# An antibody Fv against a heavy-metal-associated domain

## The starting interface

The target is a bacterial heavy-metal-associated domain-containing protein. All structures and binding effects described here are computed, and none is measured.

Target sequence: MKENNISRYAEKKENALMETVVLKVSGMETEKDPKKVRRAAKQFEGVSKVTVNQETGEVEVGFEPPATLNVIKLAIEEEGFTVSE

Starting design: VH: EVQLQESGPSLVKPSQTLSLTCSVTGDSITSKYWSWIRKFPGNKLEYMGYILRKGKAKYHPSLKSRISITRDTSKNQYYLQLNSVTTEDTATYYCASVMPFVWGAGTTVTVSS VL: DIVLTQSPATLSVTPGDSVSLSCRASQSVGRLLHWYQQKSHESPRLLIKYASQSASGIPSRFSGSGSGTDFTLSINSVETEDFGMYFCQQDYWGPVTFGGGTKLEIK

In silico complex, binder last:
């Protein structure tokens, strides 16, 4: 209910056009790896928020144009991590 | 403003390797991701692969066994090699930047005896 | 891979008609769906980005709508220069993929 309302609200305010997605990232073994993931994802214009939970592997990404989820995924993978949905 | 230009042979024999060059001006090749895309007779478009900012390549799974995408940063160029071509590889080949997608002019390659 | 299905394959119209082209994605792509026009012997030309934003220099008769899986390109009052191929493209997840295209041709 609440999650659905927030999602519809974000779409109704399409002028912001922000999407939020949680990625599953594995391979974060060292203390420095969350920072590498965060830096990789934030390098793109349009990425506004990256929150990394190293214990769960969940990486929450807020983004809007011109950023795309695909380039964010590719950047994290280029650093040596594995990304699933 | 980024500009891309493809170059290479227009005719390649079956079983040979197709090699193309993309020359980039207006930006450093290390600042973006770059792709190869082809358009078959009949207008079907196929993404082939990327080369990423650190030089790692990612390929479409259907081509993975015979494709290579590389670059030369000193020349600001990146390259496509496609091994063991057949007549089904006849297409117009485009290089393109990623985010934003800016397309080269395209180069038509015919694979024929 | 995310499959984009465009319909119809061919659309025959008279200049002045208004038309809609459909693109359906096999899974949600959010708003990361783009439309290109390609005329014979030319590179693809970006028309609409992010489902509904006009690219620079694109005539106002072109508009886009949709999100998730169902997208529409609309051309209000087709002009003779508009005949050609139209492709949708997603940049949400996995390899970039393209629709099979819609040919807009003169009746």
């Amino acid at each position: 209910m609440k999650e659905n309302n927030i999602s519809r609200y974000a779409e109704k305010k399409e002028n912001a056009l922000m999407e939020t997605v949680v990625l599953k990232v594995s391979g974060m073994e060292t203390e420095k790896d969350p920072k590498k993931v965060r830096r990789a994802a934030k390098q793109f214009e349009g990425v506004s928020k990256v929150t990394v939970n190293q214990e769960t592997g969940e990486v929450e990404v807020g983004f809007e144009p011109p950023a795309t989820l695909n380039v964010i995924k590719l950047a994290i993978e280029e650093e040596g991590f594995t990304v699933s949905e | 403003e980024v500009q891309l230009q493809e170059s290479g042979p227009s005719l390649v024999k079956p079983s040979q390797t197709l090699s193309l060059t993309c020359s980039v001006t207006g930006d450093s090749i290390t600042s973006k991701y770059w792709s190869w895309i082809r358009k078959f007779p009949g207008n079907k478009l196929e993404y082939m692969g990327y080369i990423l900012r650190k030089g790692k390549a990612k390929y479409h799974p259907s081509l993975k066994s015979r494709i290579s995408i590389t670059r030369d940063t000193s020349k600001n160029q990146y390259y496509l090699q496609l091994n063991s071509v057949t007549t089904e590889d006849t297409a117009t080949y485009y290089c393109a930047s990623v985010m934003p997608f800016v397309w080269g002019a395209g180069t038509t390659v015919t694979v024929s005896s | 891979d995310i499959v984009l299905t465009q319909s119809p394959a061919t659309l025959s119209v008279t200049p002045g008609d208004s038309v809609s082209l459909s693109c359906r994605a096999s899974q949600s792509v959010g708003r990361l769906l783009h439309w290109y026009q390609q005329k014979s012997h030319e590179s693809p030309r970006l028309l609409i980005k992010y489902a509904s934003q006009s690219a620079s220099g694109i005539p106002s008769r072109f508009s886009g709508s949709g999100s998730g899986t169902d997208f529409t390109l609309s051309i209000n009052s087709v002009e003779t220069e508009d005949f050609g191929m139209y492709f949708c493209q997603q940049d949400y997840w996995g390899p970039v993929t393209f629709g099979g295209g819609t040919k807009l041709e003169i009746k």

Numbering runs sequentially along each chain. Binder residues are labelled heavy or light; all others belong to the target.

The heavy chain covers a target helix, with heavy Tyr33, Tyr50 and Leu52 around Leu74, and heavy Lys54 and Lys58 pairing with Glu79 and Glu77. The light chain follows the Pro65–Asn70 segment, while light Trp93 lies among Leu23, Leu69, Lys73 and Val83. Each mutant is made from, and compared with, the working design, the best so far.

## The Pro65–Asn70 segment and adjoining helix

The first mutant is heavy p.Met99Gln + light p.Leu32Asp. The methionine contacts Phe44, Pro66, Ala67 and Val71; the leucine, Phe63 and Thr68. It is predicted to outperform the start and becomes the working design. Heavy Gln99 hydrogen-bonds to the Pro66 backbone and light Asp32 to the Leu69 backbone. Satisfying these polar groups may outweigh lost packing and the aspartate's proximity to Glu19.

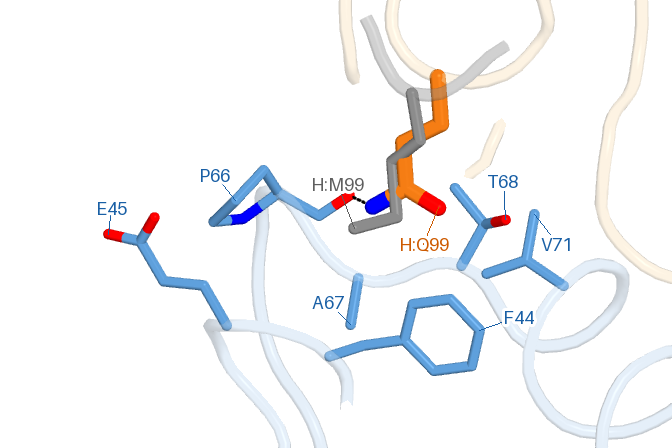
Heavy p.Met99Gln near Pro66 and Val71, with the old side chain gray, the new one orange and target residues blue. In every panel, a dashed line is a polar contact in that particular model; the description keeps to bonds found in a majority of the models.

In heavy p.Leu52Phe + light p.Tyr92Arg, the leucine touches Leu74 and Glu78, and the tyrosine touches Leu69 and bonds backbone-to-backbone with Asn70. The modelled result is probably a loss in affinity. Heavy Phe52 adds Glu77 contact and light Arg92 pairs with Glu19, but the Asn70 bond disappears, perhaps the greater cost.

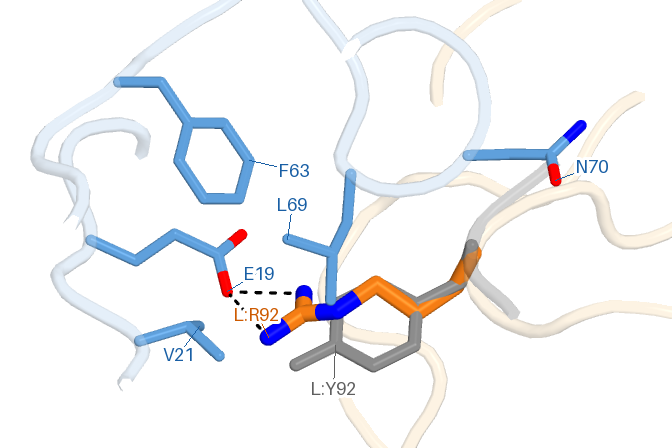
Light p.Tyr92Arg near Glu19, Leu69 and Asn70.

Heavy p.Tyr50Asn + p.Lys54Tyr replaces a tyrosine that bonds to Asn70 and covers Leu74, and a lysine paired with Glu79. If these mutations are introduced, binding is expected to weaken. The short asparagine only grazes Leu74, and the neutral tyrosine cannot form the salt bridge; either could be responsible.

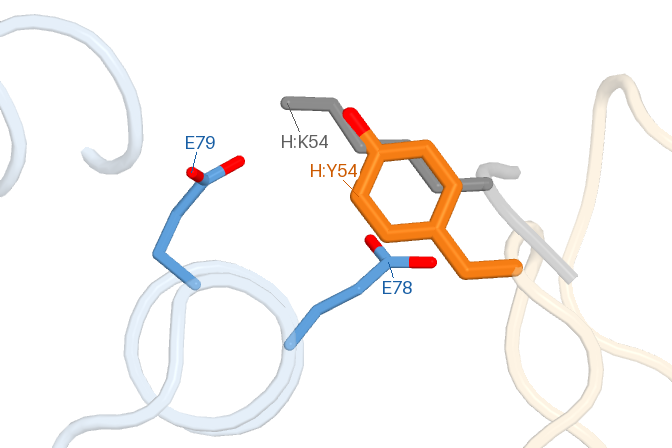
Heavy p.Lys54Tyr beside Glu78 and Glu79.

Light p.Tyr50Trp + p.Asp91Ala alters a tyrosine bonded to the Pro66 backbone and an aspartate bonded to Thr68 and Asn70. The predicted effect on affinity is detrimental. Tryptophan preserves the packing without the bond, and alanine makes only faint contact, suggesting that shape alone is insufficient here.

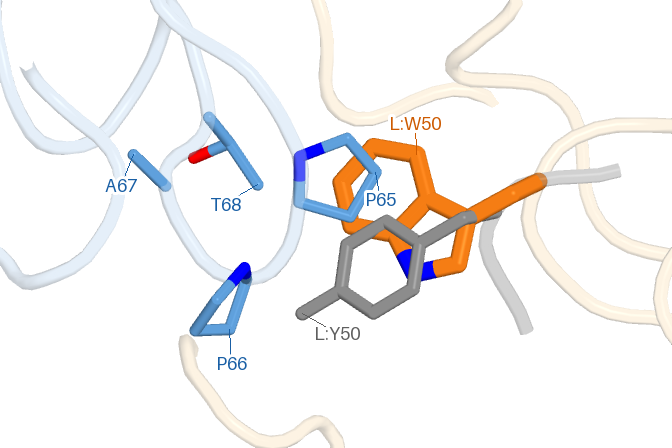
Light p.Tyr50Trp against Pro65, Pro66 and Thr68.

Light p.Tyr92Lys + p.Val96Ile changes the tyrosine on Leu69 and a valine that skims Asn70. Calculations indicate that the pair strongly disfavors complex formation. Light Lys92 reaches Glu19 and light Ile96 meets Asn70, but the backbone bond to Asn70 goes, as do the bonds from light Asp91 to Thr68. The new salt bridge apparently cannot compensate.

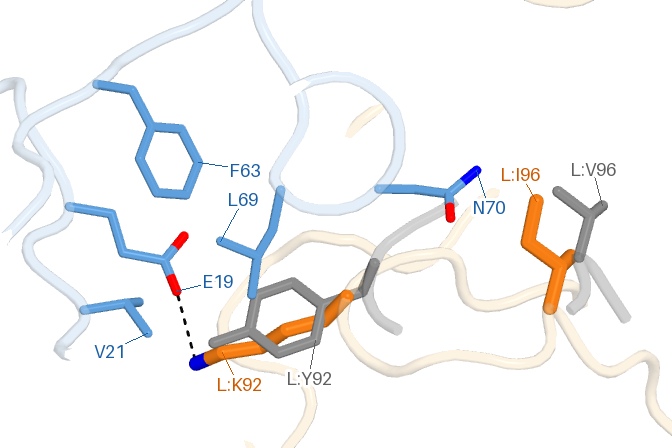
Light p.Tyr92Lys + p.Val96Ile near Glu19, Leu69 and Asn70.

Heavy p.Arg53Thr + light p.Asp91Gln removes an arginine bonded to Gln43 and the aspartate gripping Thr68 and Asn70. For this mutant, modelled binding gets worse. The threonine bonds to Glu78 instead, while the glutamine merely rests against Thr68. As with alanine, losing the aspartate's hydrogen bonds is a plausible cause.

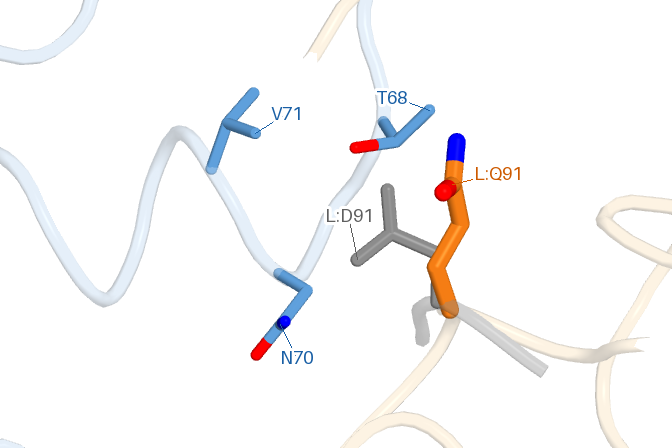
Light p.Asp91Gln beside Thr68 and Asn70.

## The Leu74 face and its flanks

In heavy p.Tyr33Phe + light p.Gln53Trp, the tyrosine contacts Phe44, Val71 and Leu74, whereas the glutamine hardly reaches Leu17 and Pro65. The mutant is predicted to outperform the working design and replaces it. Heavy Phe33 adds Ala75, light Trp53 settles against Pro65, and heavy Arg53 pairs with Glu78. Both new rings plausibly suit these nonpolar surfaces, though their contributions are not separated.

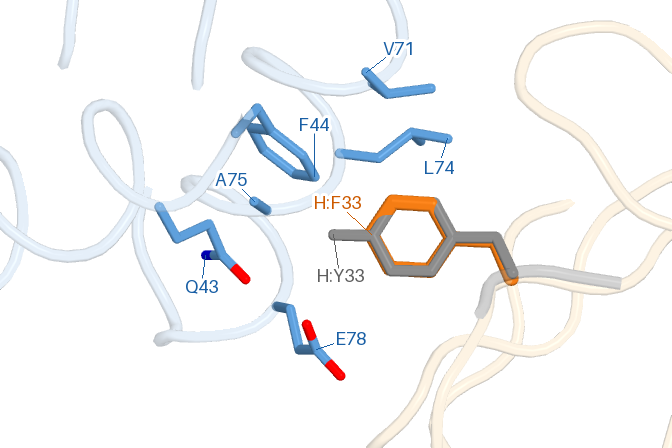
Heavy p.Tyr33Phe among Phe44, Val71, Leu74 and Ala75.

Heavy p.Tyr50Arg + p.Leu52Gly replaces two residues covering Leu74, the tyrosine also bonding to Asn70. The computed outcome is a probable loss in affinity. Arginine retains Leu74 contact without the bond, and glycine has no side chain to offer, which likely leaves the helix less well covered.

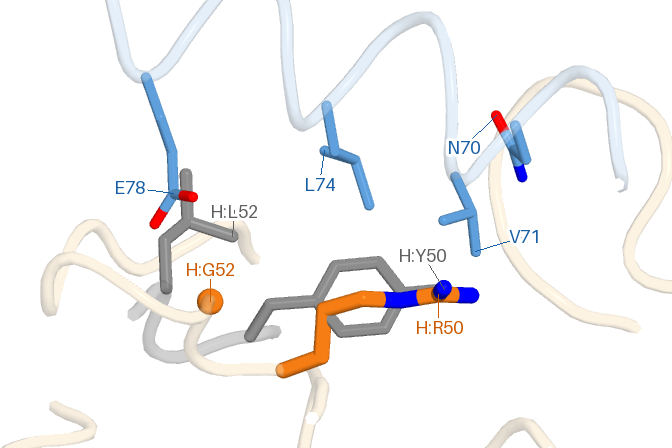
Heavy p.Tyr50Arg + p.Leu52Gly near Asn70, Leu74 and Glu78.

Heavy p.Phe33Tyr + light p.Asp32Leu restores the starting residues in place of the phenylalanine on the helix and the aspartate bonded to the Leu69 backbone. With these reversions, binding is expected to weaken greatly. The tyrosine bonds to Glu78 but keeps only Leu74 from the nonpolar patch, and the leucine trades a hydrogen bond for packing. Both exchanges may be unfavorable.

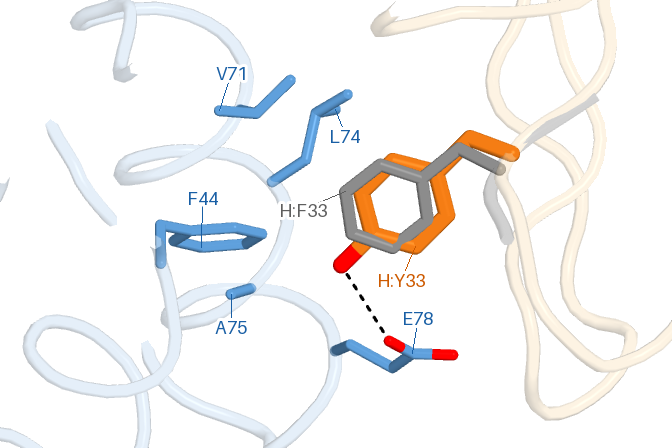
Heavy p.Phe33Tyr near Val71, Leu74 and Glu78.

Light p.Asp32Ser + p.Tyr92Phe changes that same aspartate and a tyrosine now bonded to Glu19 as well as Asn70. The predicted effect on affinity is adverse. Serine makes no stable contact, probably being too short. Phenylalanine touches Val21 and Leu69 but holds neither of the tyrosine's bonds.

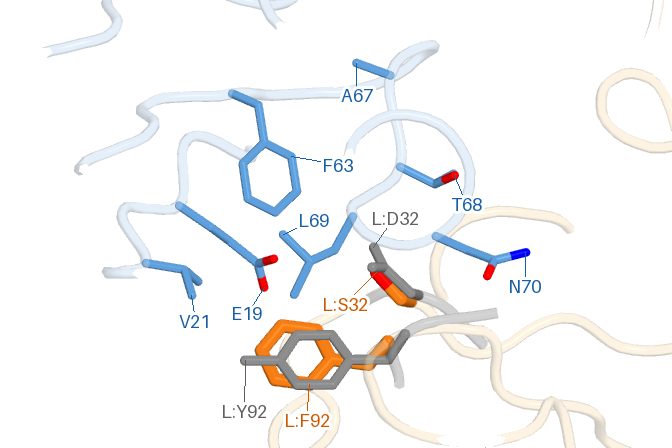
Light p.Asp32Ser + p.Tyr92Phe near Glu19, Thr68 and Leu69.

Heavy p.Phe33Asn + light p.Tyr50Gln replaces the ring over Val71 and Leu74 and the ring along Pro65 and Pro66. Calculations indicate that this strongly disfavors the complex. No reliable binding arrangement emerges, so new contacts cannot be assigned; removing an aromatic support from each chain may leave too little to position the Fv.

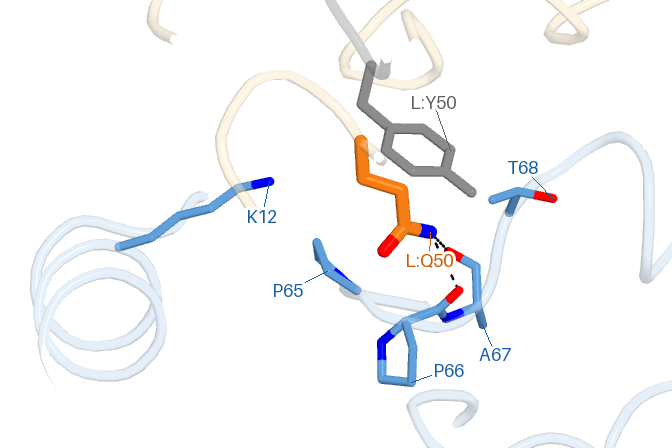
Light p.Tyr50Gln with Pro65, Pro66 and Thr68.

Heavy p.Phe33Ile + light p.Arg31Met alters the same heavy-chain ring and an arginine lying against Leu17. Here, modelled binding gets much worse. Isoleucine reaches only Val71, methionine just brushes Glu19, and light Trp53 leaves Pro65. A branched aliphatic side chain seems unable to span the patch that phenylalanine covers.

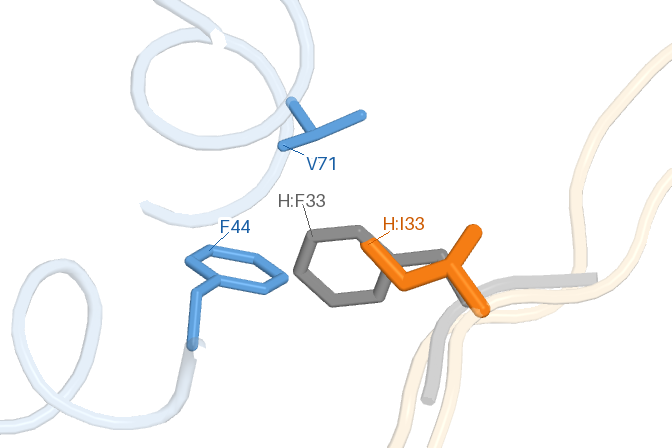
Heavy p.Phe33Ile near Phe44 and Val71, with the old binder overlaid on the new pose.

Heavy p.Phe33Asn + light p.Tyr50Phe revisits the ring on the helix and the tyrosine bonded to Pro66. The mutant is predicted to underperform the working design by a wide margin. Light Phe50 keeps its packing but lacks the bonding hydroxyl, and heavy Asn33 scarcely meets Val71 and Leu74. Preserving the light-chain ring alone appears insufficient.

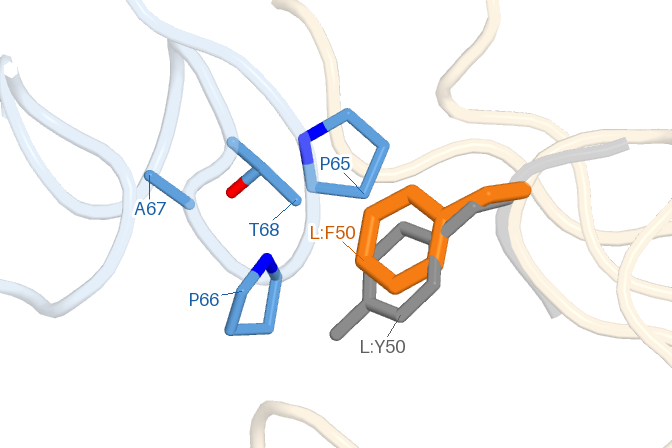
Light p.Tyr50Phe against Pro65, Pro66 and Thr68.

Heavy p.Lys54Glu + light p.Asp32Ser changes the partners of Glu79 and the Leu69 backbone. The prediction is a probable large loss in affinity. The salt bridge and the Leu69 bond both vanish. Serine also appears in an earlier, milder loss, so placing glutamate beside acidic Glu78 and Glu79 may add to the penalty.

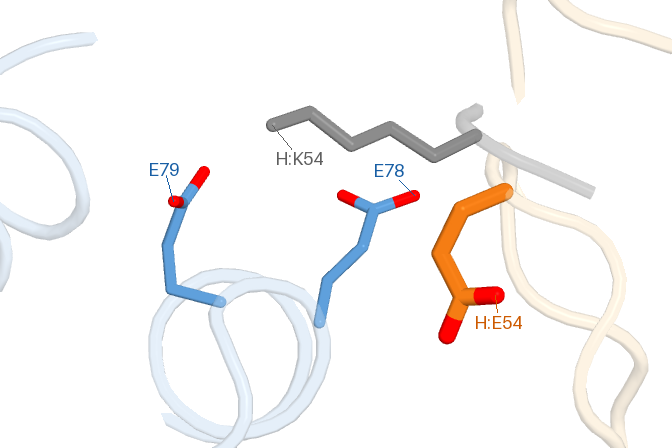
Heavy p.Lys54Glu beside Glu78 and Glu79.

## The Glu19 edge and central contacts

Heavy p.Lys32Ala + light p.Gly30Ala replaces a lysine with no lasting target contact and a glycine at the fringe of Glu19. With these mutations, binding is expected to improve, and the mutant becomes the working design. Light Ala30 rests against Glu19, and light Asp91 regains its backbone bond to Thr68, although light Tyr92 releases Glu19. Alanine may stiffen the light-chain loop; the contacts reveal no role for heavy Ala32.

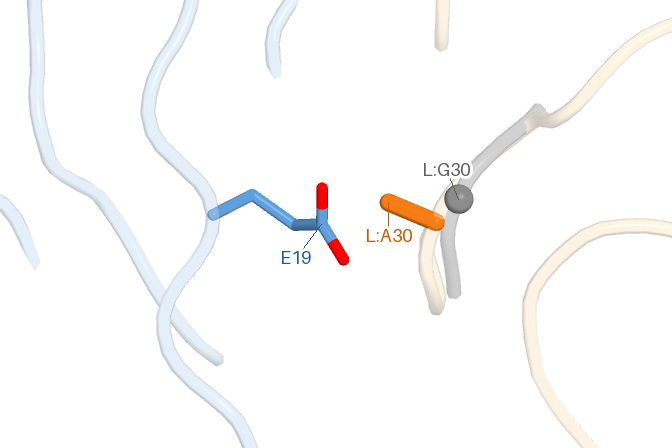
Light p.Gly30Ala next to Glu19.

Light p.Asp32Phe + p.Gly94Leu alters the aspartate bonded to Leu69 and a glycine close to Asn70. The predicted effect on affinity is severely detrimental. Phenylalanine spreads over Glu19, Phe63, Pro65 and Thr68, and leucine over Asn70, Lys73 and Leu74. However, the Leu69 bond and the backbone bond from light Asp91 to Thr68 are lost, suggesting that bulk disrupts this polar network.

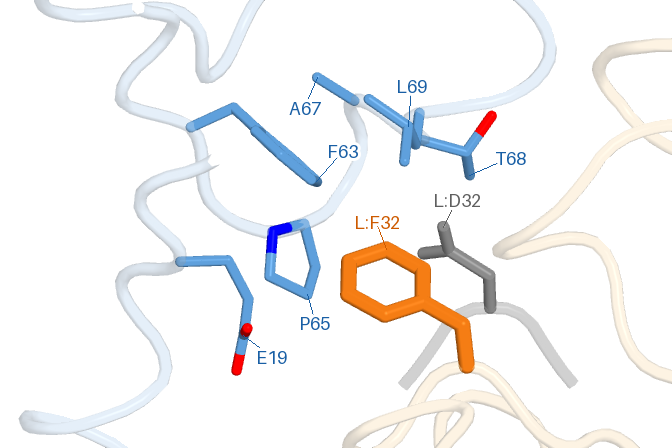
Light p.Asp32Phe among Glu19, Phe63, Pro65 and Thr68.

In heavy p.Phe33Leu + light p.Ala30Leu, the phenylalanine now contacts Leu74, Ala75 and Glu78, and the alanine contacts Glu19. Calculations indicate that the pair heavily disfavors complex formation. Light Leu30 finds no new partner, heavy Leu33 lies against Phe44 and Val71 instead, and heavy Arg53 loses Glu78. Hydrophobicity without a ring again seems inadequate.

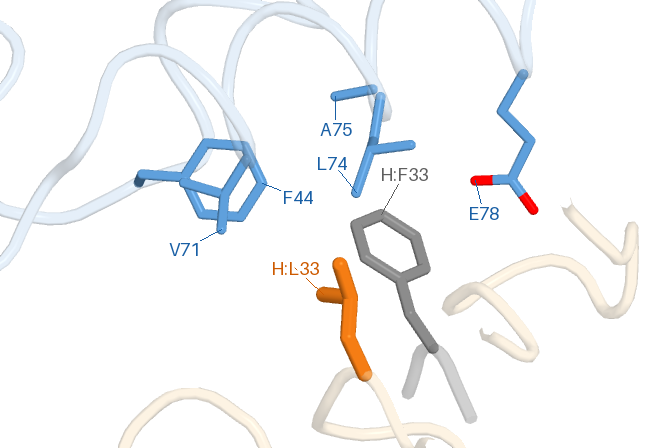
Heavy p.Phe33Leu near Phe44, Val71 and Leu74.

Heavy p.Phe33Tyr + light p.Tyr50Leu changes the ring on Leu74 and Ala75 and the tyrosine bonded to Pro66. In this case, modelled binding gets far worse. The pose shifts: heavy Tyr33 keeps the helix contacts and bonds to Glu78, but light Leu50 abandons Pro66 and Thr68, touching only Phe63 and Pro65. Losing that anchor may drive the movement.

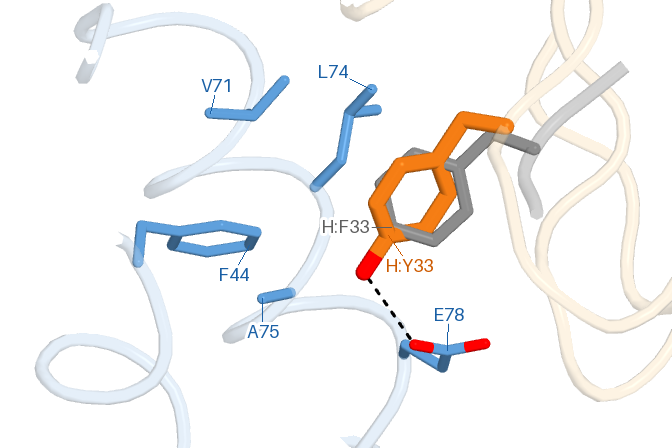
Heavy p.Phe33Tyr near Leu74, Ala75 and Glu78.

## The whole interface

The best design carries heavy p.Lys32Ala + p.Tyr33Phe + p.Met99Gln and light p.Gly30Ala + p.Leu32Asp + p.Gln53Trp. It is predicted to bind far better than the start, with a confidently modelled interface.

Final design: VH: EVQLQESGPSLVKPSQTLSLTCSVTGDSITSAFWSWIRKFPGNKLEYMGYILRKGKAKYHPSLKSRISITRDTSKNQYYLQLNSVTTEDTATYYCASVQPFVWGAGTTVTVSS VL: DIVLTQSPATLSVTPGDSVSLSCRASQSVARDLHWYQQKSHESPRLLIKYASWSASGIPSRFSGSGSGTDFTLSINSVETEDFGMYFCQQDYWGPVTFGGGTKLEIK

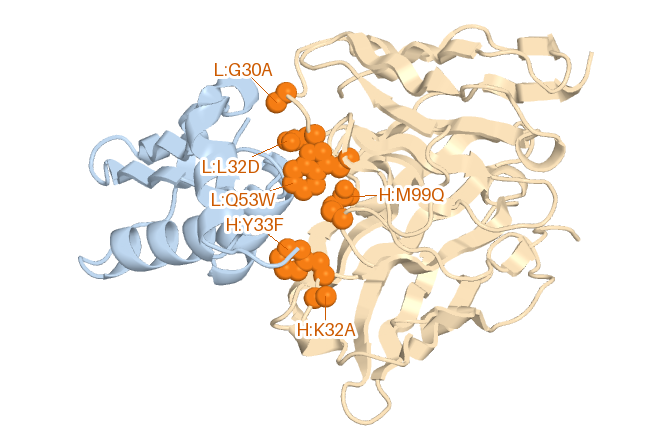
The final complex, with the target pale blue, the binder pale orange and side chains that differ from the start as orange spheres.

Because mutations come in pairs, individual preferences remain inferences. On the target helix, the predictions favor phenylalanine at heavy 33, with heavy Tyr50 and Leu52 covering Leu74. Positive side chains at heavy 53, 54 and 58 complement Glu78, Glu79 and Glu77. Heavy Gln99 sits against Val71.

Along Pro65–Asn70, they favor rings over the prolines, light Tyr50 with its hydroxyl and light Trp53, followed by short hydrogen-bonding aspartates at light 32 and 91. Light Tyr92 holds Leu69 and Asn70, light Ala30 fits beside Glu19, and light Trp93, never varied, keeps its patch around Leu23 and Val83.

The predictions argue against nonaromatic residues at heavy 33, acid at heavy 54, bulk at light 32 and 94, and trading light Tyr92 for a salt bridge to Glu19. Extra contact is generally a poor exchange for the hydrogen bonds along Pro66–Asn70.